# Designing a nanobody against the TFIIH subunit TFB5

The target is TFB5 from the red algal class Bangiophyceae, a small subunit of the transcription and DNA repair factor TFIIH. The site is a largely hydrophobic stretch of β-structure with acidic residues along one side.

Target sequence: MVNLLRGVLITCDIPMKQFILKLDEDQAPNRFVIANLDETSLFIQSWALKLVQEKLEELYEENYFQPEY

Starting nanobody: QVQLVESGGGLVQAGDSLRLACAASGIISGLDSMGWFRQAPGKEREYIARISWKGPTPYYADSVKGRYTISRDNAKNTAYLQMNSLKPEDTANYYCAAFVYPGGLSYGELVMYWGQGTQVTVSS

A model of the two together, with the target as the first chain:
Amino acid sequence: MVNLLRGVLITCDIPMKQFILKLDEDQAPNRFVIANLDETSLFIQSWALKLVQEKLEELYEENYFQPEY
Amino acid sequence: QVQLVESGGGLVQAGDSLRLACAASGIISGLDSMGWFRQAPGKEREYIARISWKGPTPYYADSVKGRYTISRDNAKNTAYLQMNSLKPEDTANYYCAAFVYPGGLSYGELVMYWGQGTQVTVSS
């Protein structure tokens, strides 16, 4: 039995994290947040990185998102 | 592959302390961070502490701030969770997690691994 999940670690400010969490709720049943790690960090499914970037561009007309790699 | 072995759980009384340990082995050259989450029956997972493997700054959930301390021993590839002033509501299965870059890179996709867990039971 292998306990693993692949994803991307995102570090962002508190308002941006809340925006992403709301976006996750709106995607039900296809939620993408794997772990809500702390006030400024999320571990998300890799496919959702593009979705988050697209929604941020819609909100700010620029890419505001700074993923941690 | 990464393997995580937790230890140090047990039955204690309210106000007591426990120290959990998590030894990581396998292909860990890309280890980014280690942490702990817990789950009580009928509750969602709660991610309670995380420490960067190269940086100094740990992160704690509000529910445990001031009571729990995460630390690491890089020579032993081991993370520790010191749990003080334990309360009955801290009763849970505690899981160690490790976040690893699979190709040894410092960026890109990470893999989250977790262990089998160690039970902590705090009686009043």

Numbering is sequential along each chain, with no antibody scheme. Initially, CDR3 and the adjoining framework pair with the target's N3–G7 strand, while CDR2 faces target L37 and D38. Every structure and binding effect described here comes from computation, not experiment.

## Trial 1: E109T

In CDR3, E109 lies against target R6 and G7 and hydrogen-bonds to S46. For E109T, predicted binding is lower. The model cannot place the variant reliably, but threonine may be too short to replace glutamate's contacts.

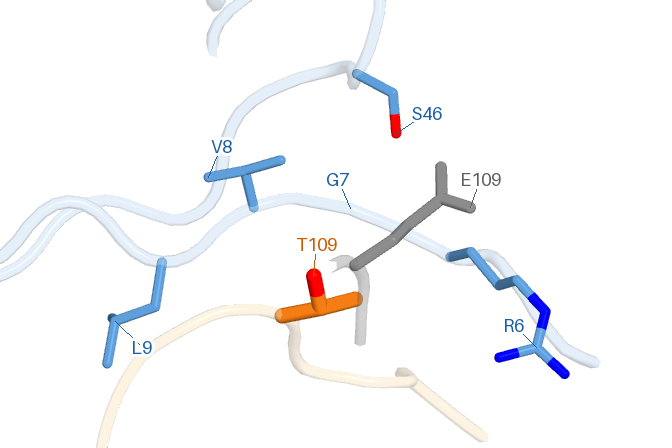
E109T near target R6, G7 and S46, with the old side chain gray, the new one orange and target residues blue. These views use one predicted model apiece and draw its polar contacts as dashes; the text goes by what most predictions agree on, which may be fewer bonds.

## Trial 2: Y59L

Y59, in CDR2, rests against target D38. With Y59L, predicted affinity holds roughly steady. The pose is uncertain, so leucine's contacts are unknown, and the change is not kept.

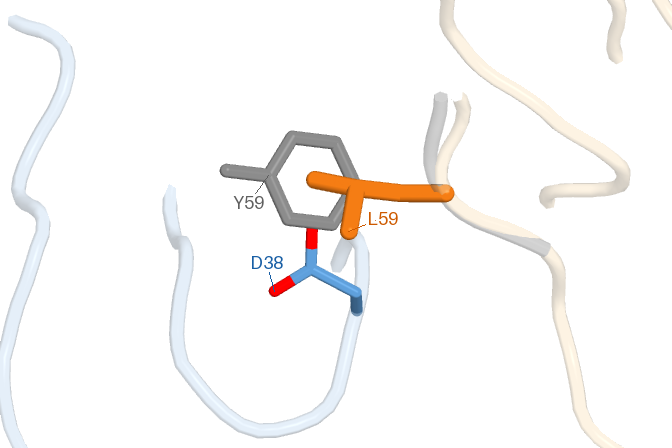
Y59L beside target D38.

## Trial 3: F99P and Y107R

Both changes fall in CDR3, where F99 contacts target L37 and F43, and Y107 meets target Y69. In this model, the pair appears to leave the nanobody worse at binding. No dependable pose emerges. Losing aromatic packing could matter, as could proline's backbone constraint, but the effects cannot be separated.

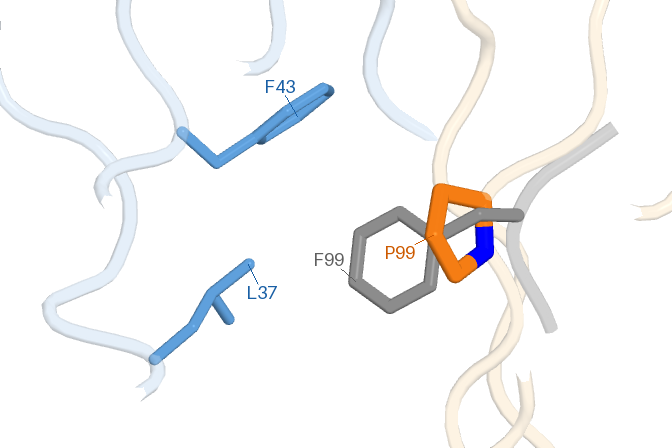
F99P with target L37 and F43.

## Trial 4: G108K

G108, also in CDR3, makes no consistent target contact. For G108K, computed binding is lower. The docking is too uncertain to show why, though the loop may need glycine's flexibility or small size.

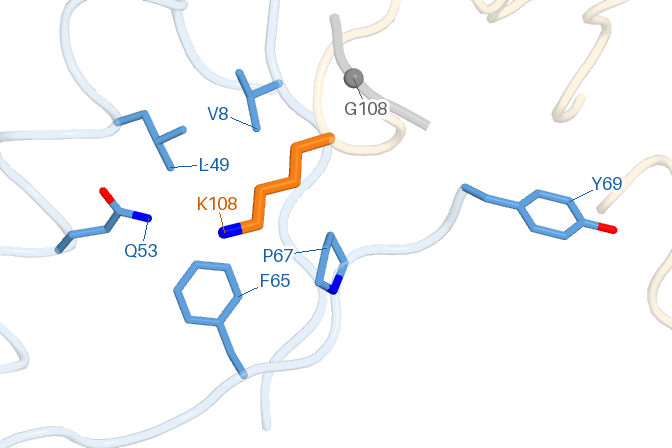
G108K with target V8, L49, Q53, F65, P67 and Y69.

## Trial 5: R50N

R50, in CDR2, leans on target L37 and forms a salt bridge with D38. With R50N, predicted affinity rises, and this becomes the current lead.

Asparagine still touches L37 and now hydrogen-bonds to its backbone. Binder Y59 moves from target D38 to N36, F99 gains A35, and G108 forms a backbone hydrogen bond with L9, while E109 loses its bond to S46. The shorter side chain probably lets the surfaces settle together better, outweighing the lost salt bridge.

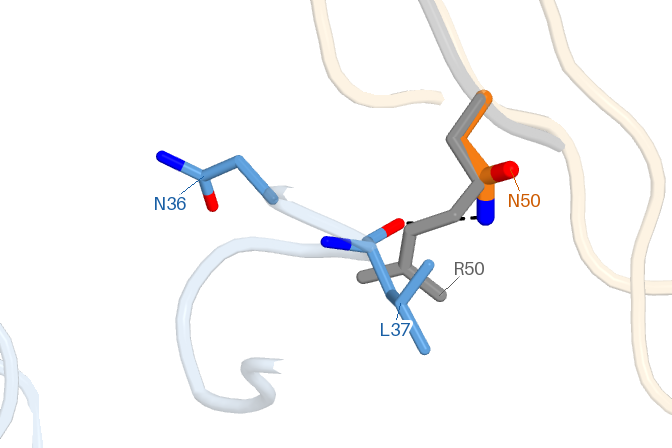
R50N near target N36 and L37, with the old binder laid onto the new pose.

## Trial 6: S52R

Nearby in CDR2, S52 has no persistent contact with the target. In this model, S52R appears to leave the nanobody better at binding, and it joins R50N in the current lead.

Arginine lies against target L37 and D38, forms a salt bridge with D38 and hydrogen-bonds to S41. A long, basic side chain seems to suit this acidic edge, which serine cannot reach.

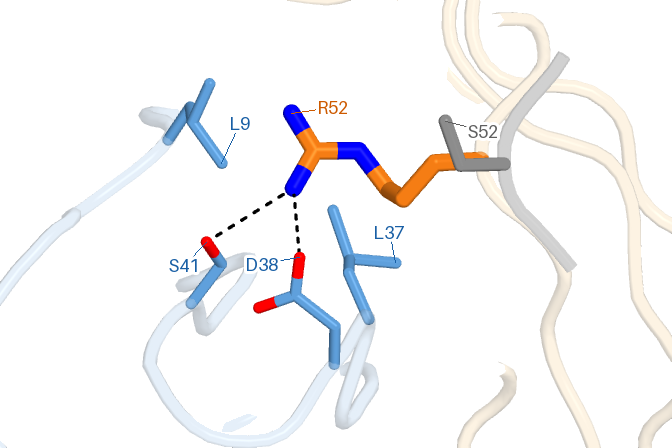
S52R with target L9, L37, D38 and S41.

## Trial 7: M112V

M112, in CDR3, pairs its backbone with target L5 and sets its side chain against I34 and F43. For M112V, predicted binding is much lower.

Valine keeps the backbone bond and touches L5 and F43, but loses I34. Although it suits β-strands, it is probably too short to fill this hydrophobic space.

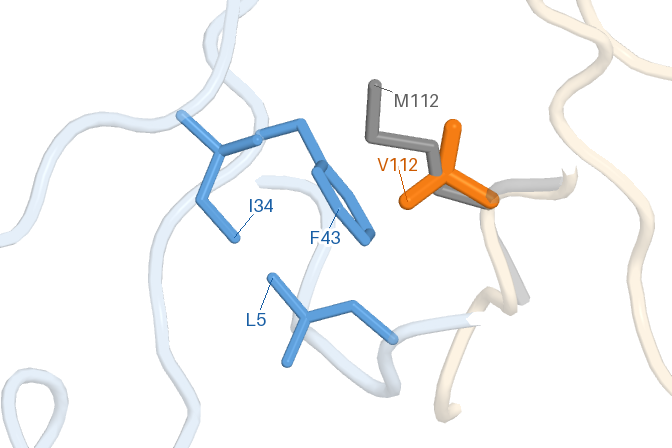
M112V with target L5, I34 and F43.

## Trial 8: L110Q

Along the same strand, L110 bonds backbone to backbone with target G7 and nestles against L9 and F43. With L110Q, modelled affinity falls sharply.

Glutamine keeps those contacts, though binder R52 loses target L37. The likely cost is burying a polar amide among nonpolar side chains that cannot satisfy its hydrogen bonds.

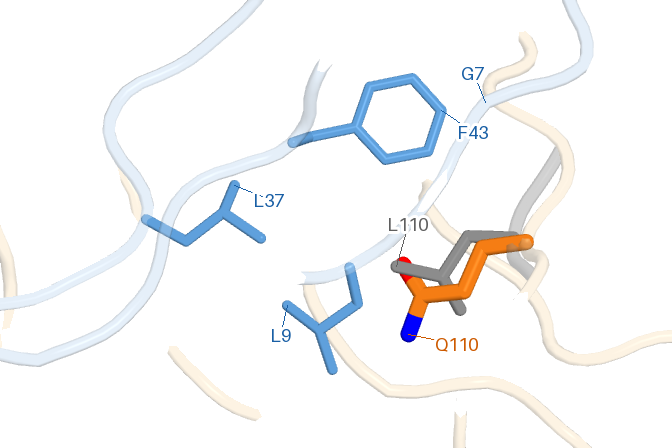
L110Q with target G7, L9, L37 and F43.

## Trial 9: N50G

The current lead's N50 touches target L37 and hydrogen-bonds to its backbone. In this model, N50G appears to leave the nanobody far worse at binding.

Glycine only grazes L37, and the hydrogen bond is gone. Smallness alone is apparently not enough: asparagine seems to contribute through its amide and its fit.

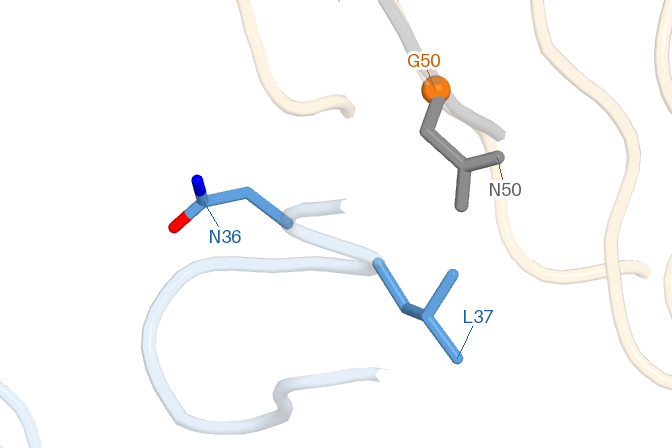
N50G near target N36 and L37.

## Trial 10: Y113Q

Y113, at the end of CDR3, lies against target L4. For Y113Q, computed binding is lower. Glutamine still reaches L4, so the contacts give no clear explanation, but an aromatic ring may cover leucine better than an amide does.

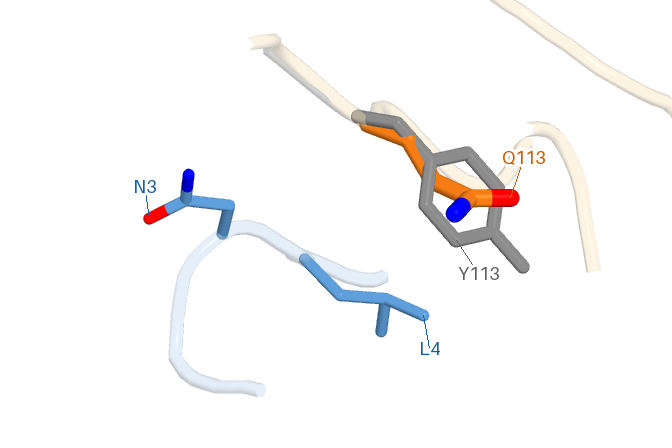
Y113Q beside target N3 and L4.

## Trial 11: F99Y

In the current lead, F99 sits among target A35, L37 and F43. With F99Y, predicted affinity drops steeply.

Tyrosine keeps the same neighbours. Target I34 gains contact with binder Y47 but loses M112, and binder E109 forms a salt bridge with target R6. The added hydroxyl probably fits poorly in this nonpolar cluster and disturbs nearby packing, a cost the new salt bridge does not offset.

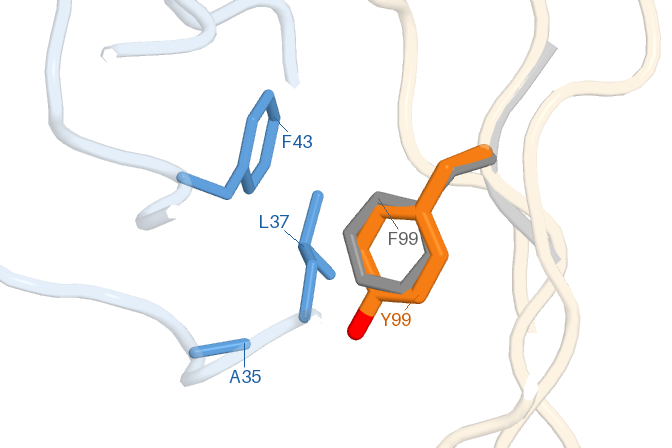
F99Y with target A35, L37 and F43.

## Trial 12: P58F and L110M

P58, in CDR2, has no regular target contact, whereas L110 pairs with target G7 and touches L9 and F43. In this model, P58F with L110M appears to leave the nanobody better at binding, and both enter the current lead.

Methionine preserves leucine's contacts and, unlike glutamine, its nonpolar character. F58 only brushes target L37, D38 and E39, but neighbouring T57 now touches and hydrogen-bonds to D38. Removing proline may let CDR2 adjust, or methionine may fit better; neither change is tested alone.

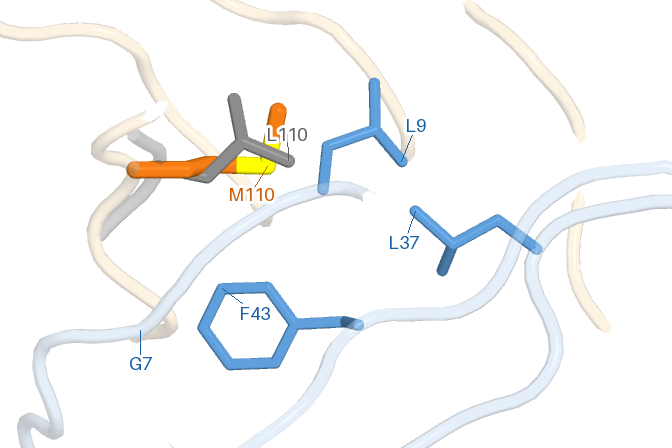
L110M with target G7, L9, L37 and F43.

## Trial 13: R52K

R52 contacts target L37 and D38, with a salt bridge to D38 and a hydrogen bond to S41. For R52K, predicted binding is about steady, and the current lead keeps arginine.

Lysine retains only the packing against D38. Arginine's particular bonds therefore seem dispensable here, and length with a positive charge near D38 may suffice.

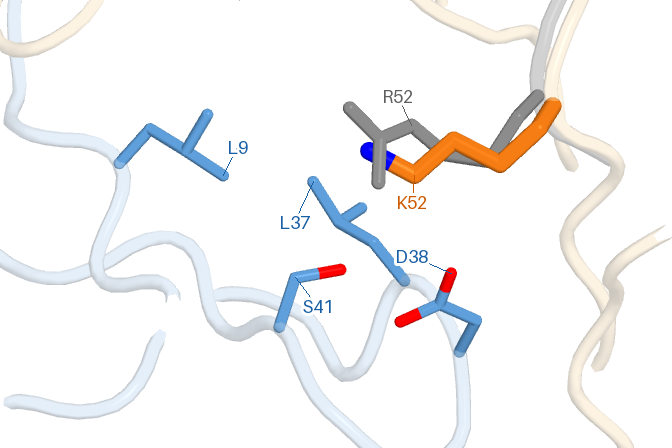
R52K with target L9, L37, D38 and S41.

## Trial 14: S33T

S33, in CDR1, makes only glancing contact with target L37. With S33T, modelled affinity falls sharply.

Threonine's contact is equally light, while framework residue Y47 loses target N36. These differences hardly explain so large an effect, though the extra methyl may crowd neighbouring binder residues.

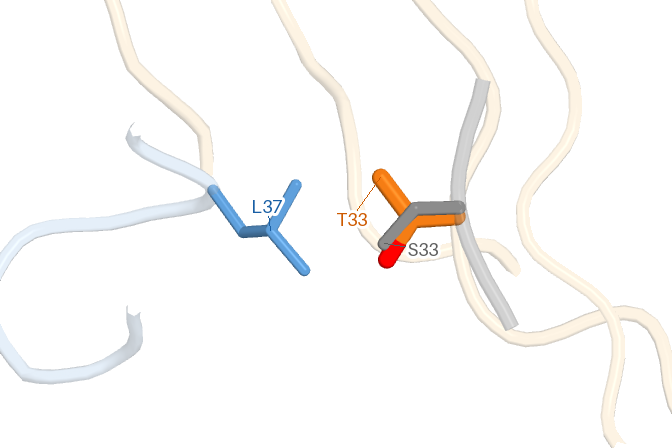
S33T beside target L37.

## Trial 15: N50R

This change restores the starting arginine where N50 touches target L37 and bonds to its backbone. In this model, N50R appears to leave the nanobody far worse at binding.

Arginine contacts L37 and regains the D38 salt bridge, but the backbone hydrogen bond disappears. Binder R52 loses its packing against L37 and D38, Y47 shifts from target N36 to L37, and E109 gains G7. As in trial 5, arginine seems too bulky here, and it may now also compete with R52.

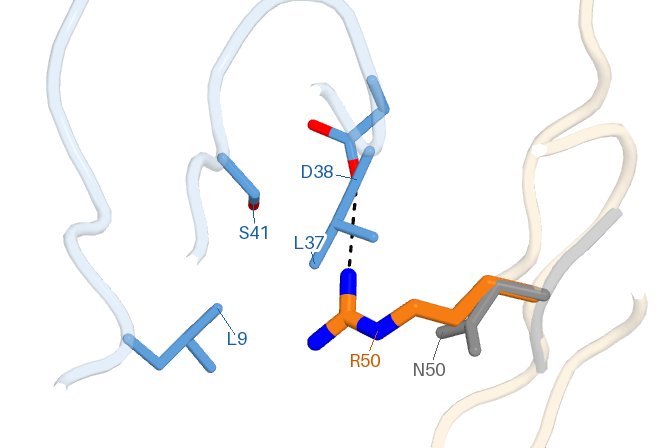
N50R with target L9, L37, D38 and S41, the old binder laid onto the new pose.

## Trial 16: Y101V

Y101, in CDR3, just skims target L9. For Y101V, predicted binding is lower. Valine has no lasting target contact. So faint a loss explains little, and the ring may also help shape CDR3.

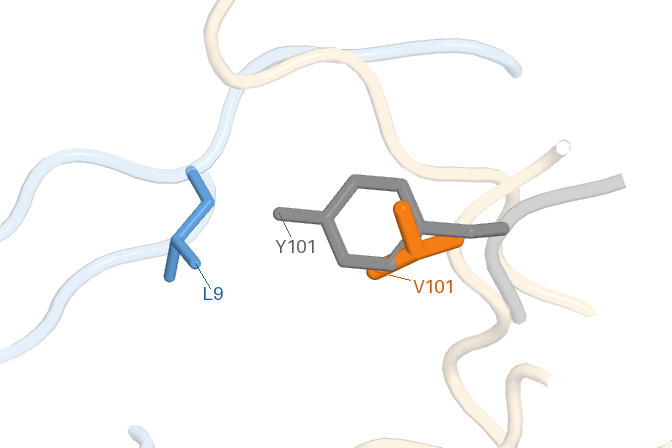
Y101V near target L9.

## The resulting design and what the target wants

The best design comes from trial 12 and carries R50N, S52R, P58F and L110M. Its interface is confidently modelled, and its predicted binding is far better than that of the starting nanobody.

Final nanobody: QVQLVESGGGLVQAGDSLRLACAASGIISGLDSMGWFRQAPGKEREYIANIRWKGPTFYYADSVKGRYTISRDNAKNTAYLQMNSLKPEDTANYYCAAFVYPGGLSYGEMVMYWGQGTQVTVSS

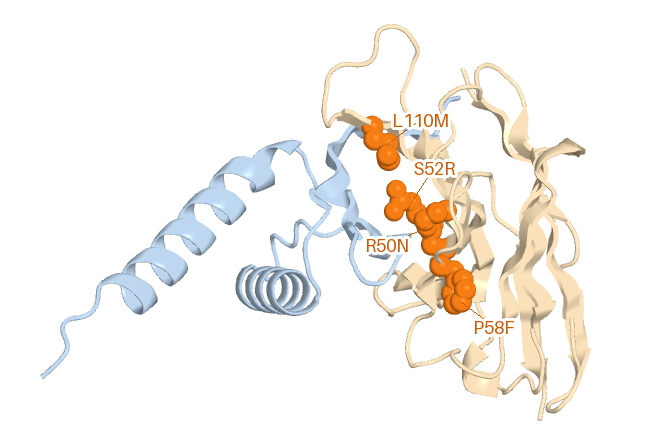
The whole final complex, with the target pale blue, the binder pale orange and side chains that differ from the start as orange spheres.

The predictions favor a binder that pairs with the target's N3–G7 strand, here through the backbones of M110, M112, W114 and G115, and covers the adjoining hydrophobic surface. That means phenylalanine at binder position 99, methionine or leucine at 110, and the reach of methionine at 112, all meeting target F43. Binder V111, Y113 and W114 cover target L4.

In CDR2, they favor asparagine at 50 for the backbone of target L37, and arginine or lysine at 52 beside D38. Binder T57 also bonds to D38, while Y47 and Y59 lie against target N36. F58 is supported only together with M110.

The predictions argue against added polarity at binder positions 99 and 110, glutamine at 113, valine at 101 or 112, threonine at 33, and arginine or glycine at 50. Less certainly, they favor keeping G108 and E109. Close, chemically matched packing appears to count for more on this target than an extra salt bridge.